A glutamate sits on the helical surface of this four helix bundle protein from Bythopirellula goksoeyrii, flanked by a lysine and an aspartate. The starting nanobody meets that charged cluster with its CDR2 loop, while its other loops and framework cover a neighboring patch rich in threonine and alanine.

Target sequence: MFTFEKLDVWTKSIELTDVIYQVIENLPHDEMYGLSSHLYEAVVSIPTNIAVGCERVTNNDFAHFVSVAYGSLMKTISLLEVVRRRDLVSLTTFATVYALCEELARMLSDLSSSLEKRSKSIPPKISTPNTSLC

Starting nanobody: EVQLVESGGGLVQAGGFLRLSCELRGSTSSNDITAWFRQAPGKEREFVAGMGRTTYYAEFVKGRFTISRDNAKSTVYLQMSSLKPEDTAIYFCARLAIRIDRGPSQLREYWGRGTQVTVSS

This is the structural model for those sequences.
């Protein structure tokens, strides 16, 4: 079992991917190279970047991948709104997926904040006069 | 044919507790999402909580509700605590059938008839 498989945020992103695939399968064929392609790319990028970032050596590197995953989630949400406005998904399905997206966004944000705190080593504040390094 | 039967609604005072049940009848997939929605008089139906592989909640829940599942009874529960008058609504159980295989599959929604929850101040 890889380390990233133990992360709740990764599991949540995989569940989002499963649901988005169902949405994609119900889109009209003439949307294949538009909404379907962009939605597929955006949603798959979320768990991929979490997995890659989880294996990085530094917290700053991991935080970068978390930021990319967060951006991909925002893209997914934006594309879902386009799908909803074109009546390509029911309001029930949209609301369910949107709630999953909101929870995933909170989890990614919490992870990003945690990594930022860890990457801020608490530098000893050197008490040398007239010198400040912060 | 898939059927959803809600129960457990009723009248409760503010700060009280209720547990709603949604019994799932018929042939269903374990990959399906079960969700609770609610509709207050004069308002649109809104998402409350959902369960697939994980659980997720509307922000207004703020940890007051917990969705859970008993696979042996084919039942999904909504445990509601710290109830407020604003929670007064008809609560609906919904199931979103997520299909992985090919065939004549479309995303399908199944709804229960709803159960009334009334929270008095």
């Amino acid at each position: 079992m890889f380390t990233f498989e133990k992360l709740d945020v990764w599991t949540k992103s995989i569940e989002l991917t499963d649901v988005i695939y169902q949405v994609i399968e119900n889109l009209p064929h003439d949307e294949m190279y538009g909404l379907s392609s962009h939605l597929y790319e955006a949603v798959v990028s979320i768990p991929t970047n979490i997995a890659v970032g989880c294996e990085r050596v530094t917290n700053n590197d991991f935080a970068h991948f978390v930021s990319v995953a967060y951006g991909s989630l925002m893209k997914t949400i934006s594309l879902l709104e386009v799908v909803r406005r074109r009546d390509l998904v029911s309001l029930t399905t949209f609301a369910t997926v949107y709630a999953l997206c909101e929870e995933l966004a909170r989890m990614l944000s919490d992870l990003s904040s945690s990594l930022e705190k860890r990457s801020k080593s608490i530098p000893p504040k050197i008490s040398t006069p007239n010198t400040s390094l912060c | 044919e898939v059927q959803l039967v809600e129960s457990g609604g009723g009248l409760v005072q503010a700060g009280g507790f209720l547990r709603l049940s949604c019994e799932l009848r018929g042939s269903t997939s374990s990959n399906d999402i079960t969700a609770w929605f609610r509709q207050a008089p004069g308002k649109e139906r809104e998402f409350v909580a959902g369960m697939g592989r994980t659980t997720y909640y509307a922000e207004f829940v703020k940890g007051r509700f917990t969705i859970s599942r008993d696979n042996a009874k084919s039942t999904v529960y909504l445990q509601m605590s710290s109830l407020k008058p604003e929670d007064t609504a008809i609560y609906f159980c919904a199931r979103l059938a997520i299909r992985i295989d090919r065939g004549p599959s479309q995303l399908r929604e199944y709804w229960g008839r709803g159960t009334q929850v009334t929270v008095s101040s």

Numbering is sequential along each chain, not by an antibody scheme. All structures and outcomes here are computed, so experiments might tell a different story. Each step modifies the working design, the best so far, and only predicted improvements are kept.

## Step 1: L107E

L107 in CDR3 rests against target T93 and makes a backbone hydrogen bond to target N26. The L107E change seems to hurt predicted binding. The variant cannot be placed reliably, but a charge may be a poor substitute for leucine's nonpolar contact.

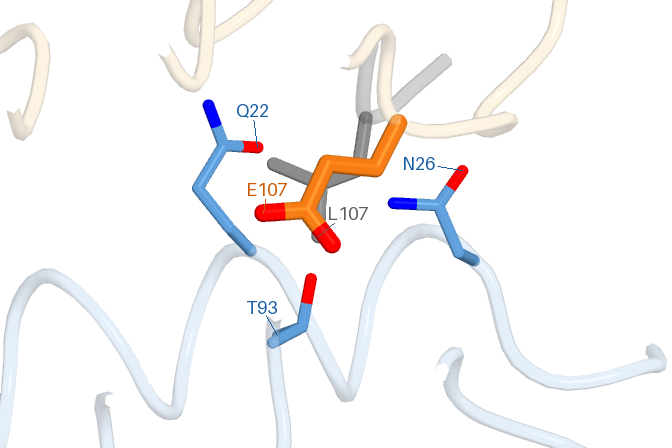
L107E overlaid on the earlier pose, with the old side chain gray, the new one orange, and target Q22, N26 and T93 blue. Here and below, any dashes link polar atoms that lie close in one sampled model; the text goes by what most predictions agree on, which may be fewer bonds.

## Step 2: R53G+Y57F

In CDR2, R53 contacts target E15 and forms a salt bridge with D18, while Y57 grazes target R106. When R53G+Y57F is modeled, the complex is destabilized. No clear pose emerges. Losing the salt bridge is a plausible cause, though either replacement could contribute.

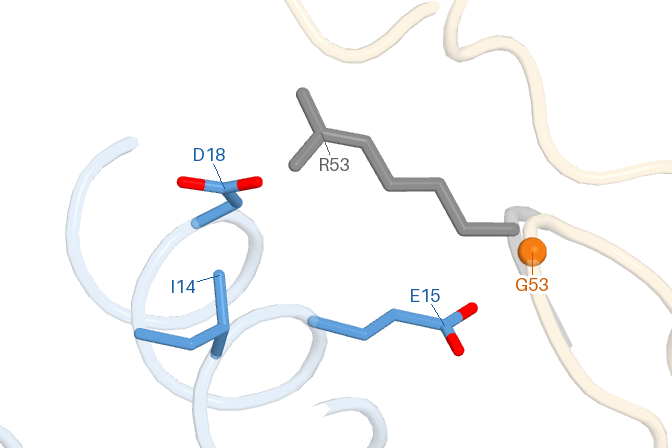
R53G beside target I14, E15 and D18.

## Step 3: R99S

R99 in CDR3 makes a backbone hydrogen bond to target Q22. The prediction for R99S: essentially no change in binding. Serine only brushes Q22, suggesting that this position contributes little. R99 stays.

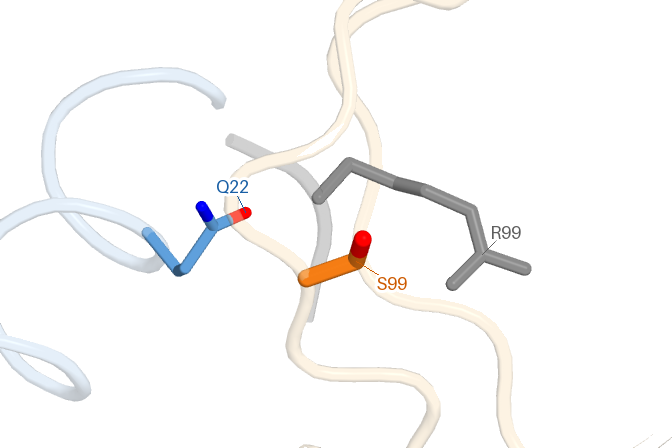
R99S next to target Q22.

## Step 4: I98W

I98 in CDR3 leans on target Q22. I98W is flagged as probably far tighter in the model. Tryptophan spreads across target V19, Q22 and V23, and its broad ring likely buries enough surface to outweigh the loss of binder R99's backbone hydrogen bond. W98 joins the working design.

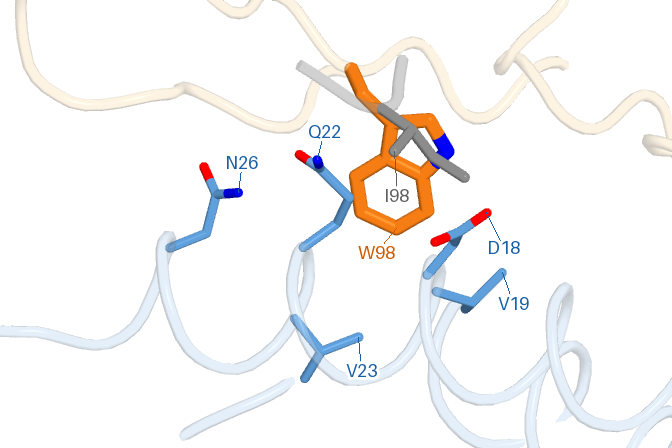
I98W among target V19, Q22 and V23.

## Step 5: Y56V+E109D

Y56 in CDR2 covers target T96, A99, L100 and E103. E109 in CDR3 hydrogen-bonds to target S90 and T93 and touches T92. With Y56V+E109D, the binder is predicted to end up binding far worse. It has no dependable pose. Both side chains get shorter, so either may fall short of its partners.

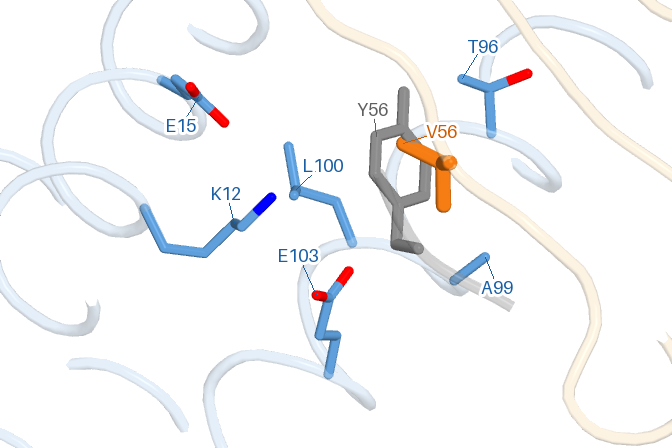
Y56V facing target T96, A99, L100 and E103.

## Step 6: Y56S

Y56S alone removes the binder's ring from target T96, A99, L100 and E103. It is worth a look because it impairs predicted binding. Serine hydrogen-bonds to target K12 but keeps only A99 of those four contacts, apparently a poor trade.

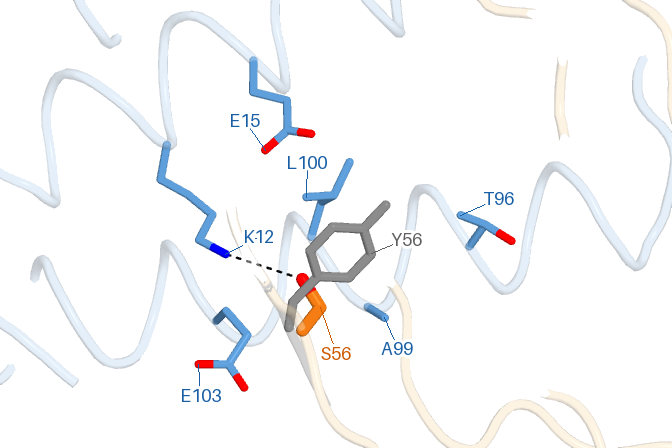
Y56S with target K12, T96, A99, L100 and E103.

## Step 7: G52H

G52 in CDR2 lies just within reach of target E15. The G52H change seems to do little to computed binding. Histidine skims target E15, D18 and V19, suggesting that it fits without gripping. Glycine stays.

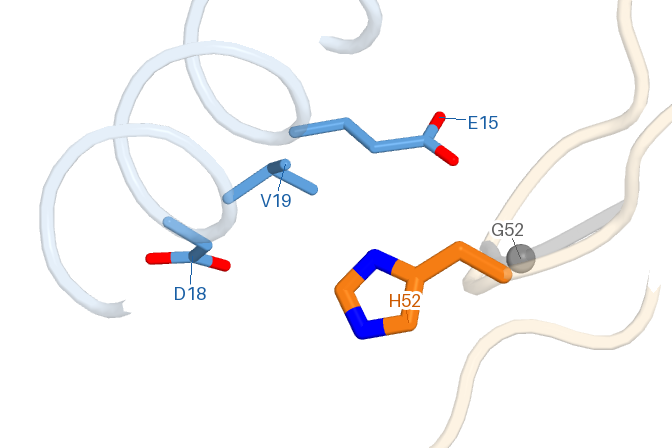
G52H near target E15, D18 and V19.

## Step 8: T54F

T54 in CDR2 nestles against target K12 and E15, hydrogen-bonding to both. When T54F is modeled, the complex is strongly destabilized. The pose is uncertain, but phenylalanine lacks threonine's hydroxyl and may crowd this polar spot.

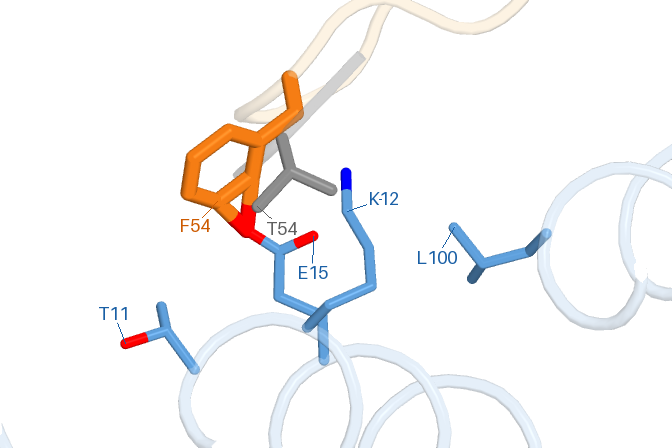
T54F beside target K12 and E15.

## Step 9: T54G+Y56A

These replacements trim binder T54, which holds target K12 and E15, and binder Y56, which covers the patch around target L100. T54G+Y56A: a far worse binder, by prediction. No convincing complex forms, probably because hydrogen bonding and packing are stripped away together.

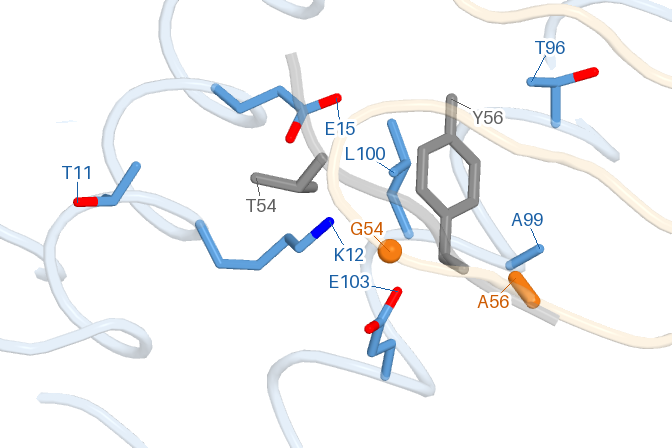
T54G+Y56A with target K12, E15, T96 and L100.

## Step 10: I33Y+T55Y

I33 in CDR1 sits against target V19 and T96, and T55 in CDR2 makes a backbone hydrogen bond to target K12. The model flags I33Y+T55Y as probably far looser than the working design. Tyrosine may be too bulky at 33, but without a reliable pose or separate replacements, the cause remains open.

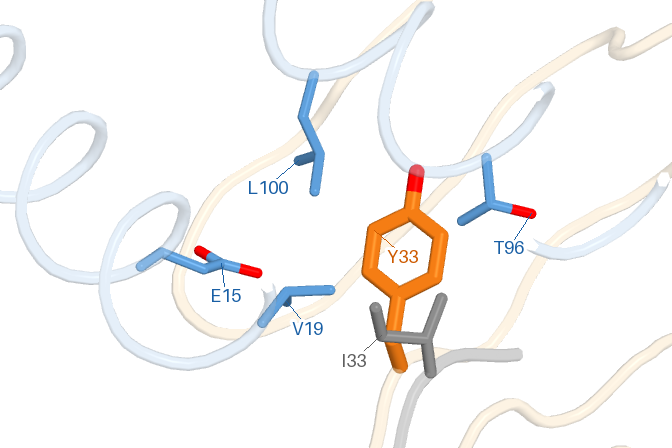
I33Y near target V19 and T96.

## Step 11: E59D+L96V

E59 in CDR2 forms a salt bridge with target R106, and L96 in CDR3 touches target T96. As for E59D+L96V, the binder ends up with much weaker predicted binding. Its placement is unresolved. Both replacements preserve chemistry while removing a carbon, which hints that reach matters for at least one.

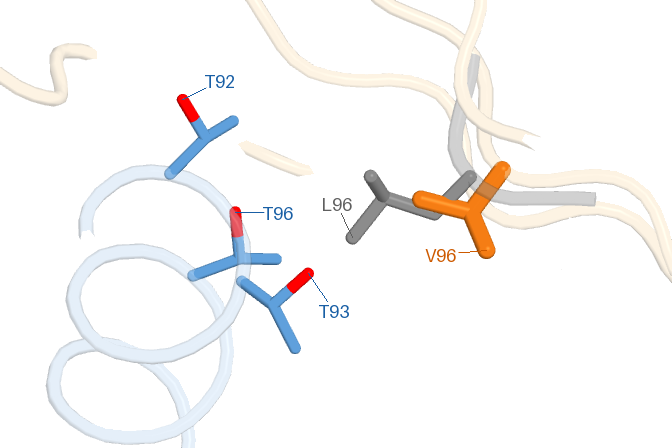
L96V overlaid on the earlier pose, with target T92, T93 and T96.

## Step 12: R53G+Y56S

Binder R53 now touches target E15 and makes a backbone hydrogen bond to it, while binder Y56 still covers the patch around target L100. R53G+Y56S deserves attention because it sharply impairs modeled binding. Glycine keeps only the backbone bond, and serine again meets target K12 and A99. The loss exceeds that of Y56S alone, so the arginine side chain probably contributes.

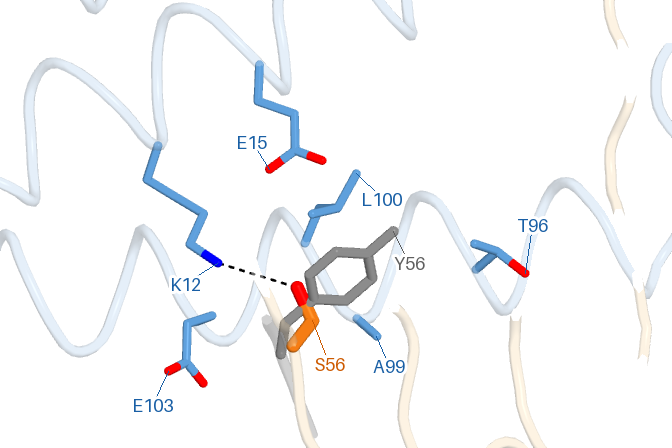
Y56S among target K12, E15, A99 and L100.

## Step 13: E109D

E109D alone shortens the binder glutamate that reaches target S90, T92 and T93. The change seems to hurt predicted binding badly. Aspartate hydrogen-bonds to S90 and T92, and the pose shifts. Despite some new CDR3 contacts, binder I33 loses target T96, and binder Y56 loses target A99 and E103. The shorter side chain may pull the nanobody out of register, and it could account for step 5's loss by itself.

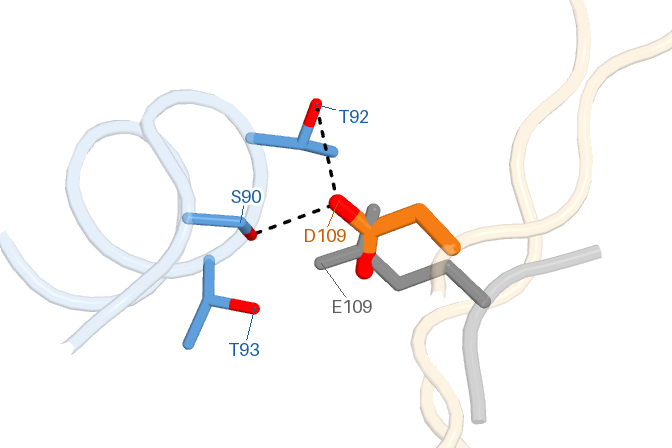
E109D with target S90, T92 and T93.

## Step 14: T54Q

T54Q puts a longer polar side chain where the binder's threonine bonds to target K12 and E15. Once it is modeled, the complex is greatly destabilized. No trustworthy pose results. Together with T54F, this suggests that the spot needs threonine's compact shape and that polarity alone is insufficient.

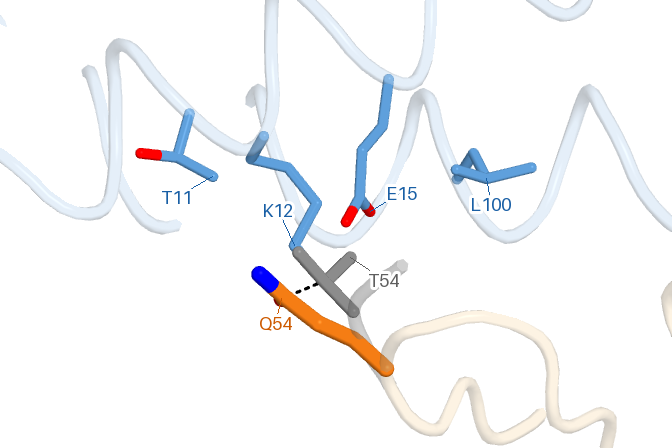
T54Q beside target K12 and E15.

## Step 15: G52R+S105R

G52 in CDR2 grazes target E15, and S105 in CDR3 lightly touches target Q22, E25 and N26. G52R+S105R: a better predicted binder. R52 forms salt bridges with target E15 and D18, and R105 rests on target P28. Binder T54 gives up its hydrogen bonds to E15, while binder Y56 gains one.

Arginine's reach and charge may achieve what histidine did not at 52, although the two replacements cannot be credited separately. Both enter the working design.

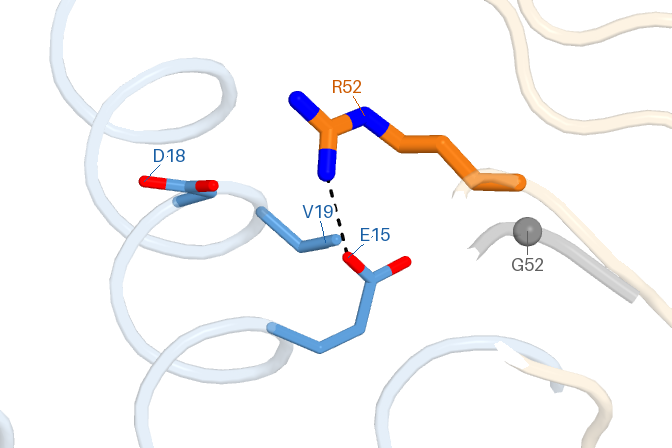
G52R facing target E15, D18 and V19.

## Step 16: Y56F

Binder Y56 now hydrogen-bonds to target E15 and touches E15 and L100. Y56F comes up as probably tighter in the model. The ring returns to target T96, A99, L100 and E103, and binder T54 regains its hydrogen bonds to E15. Dropping the hydroxyl likely ends a competition for E15 while keeping the packing that smaller residues cannot supply. F56 is carried forward.

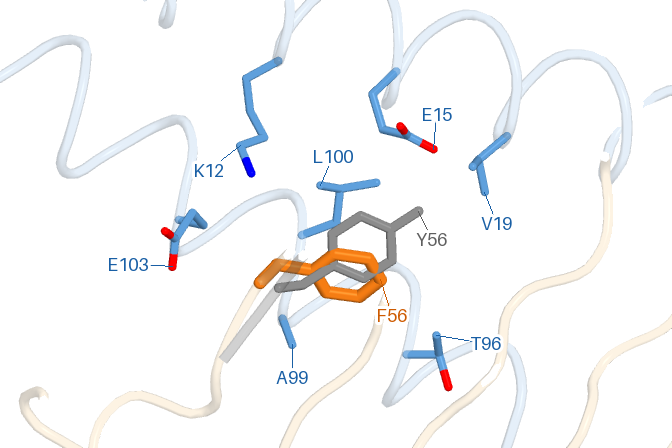
Y56F with target E15, T96, A99, L100 and E103.

## Step 17: Y57T

Y57 in CDR2 makes a backbone hydrogen bond to target E103. As for Y57T, the binder is expected to bind about as well as before. Threonine makes a backbone bond to target R106 instead, so the side chain may matter little. Y57 stays.

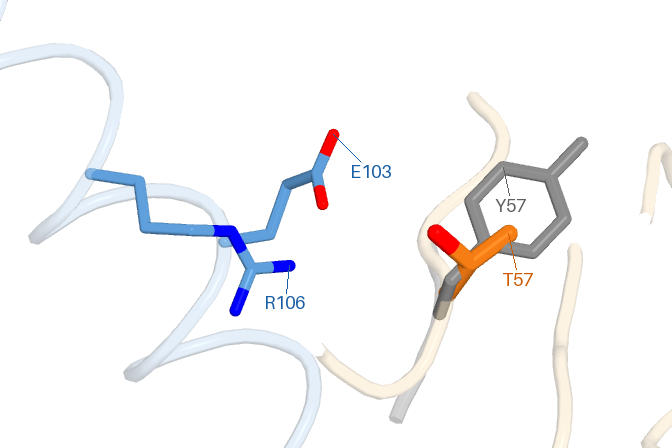
Y57T near target E103 and R106.

## What this target wants

The best design carries G52R+Y56F+I98W+S105R and is predicted to bind far better than the start.

Final sequence: EVQLVESGGGLVQAGGFLRLSCELRGSTSSNDITAWFRQAPGKEREFVAGMRRTTFYAEFVKGRFTISRDNAKSTVYLQMSSLKPEDTAIYFCARLAWRIDRGPRQLREYWGRGTQVTVSS

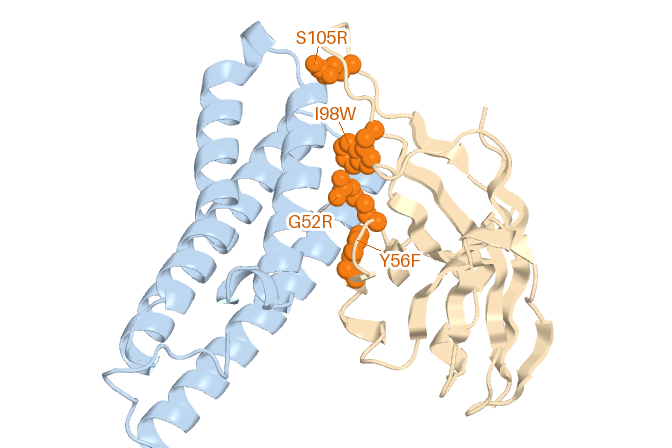
The final complex, with the target pale blue, the binder pale orange and the changed side chains as orange spheres.

The predictions favor broad aromatic side chains at two binder positions: tryptophan at 98, against target Q22 and V23, and phenylalanine at 56, across target T96, A99, L100 and E103. At the target's charged cluster of K12, E15 and D18, they favor a compact, hydrogen-bonding threonine at 54 and arginines at 52 and 53, though R52 is supported only in combination with R105. Near target S90 and T92, position 109 does better with glutamate's full length.

The predictions argue against shrinking 56 or 109, enlarging 54, or putting glutamate in place of L107. Binder I33 and L96 also look worth keeping as aliphatic contacts, on evidence from paired replacements only. Positions 57 and 99, which make backbone hydrogen bonds in the designs tested, appear more forgiving.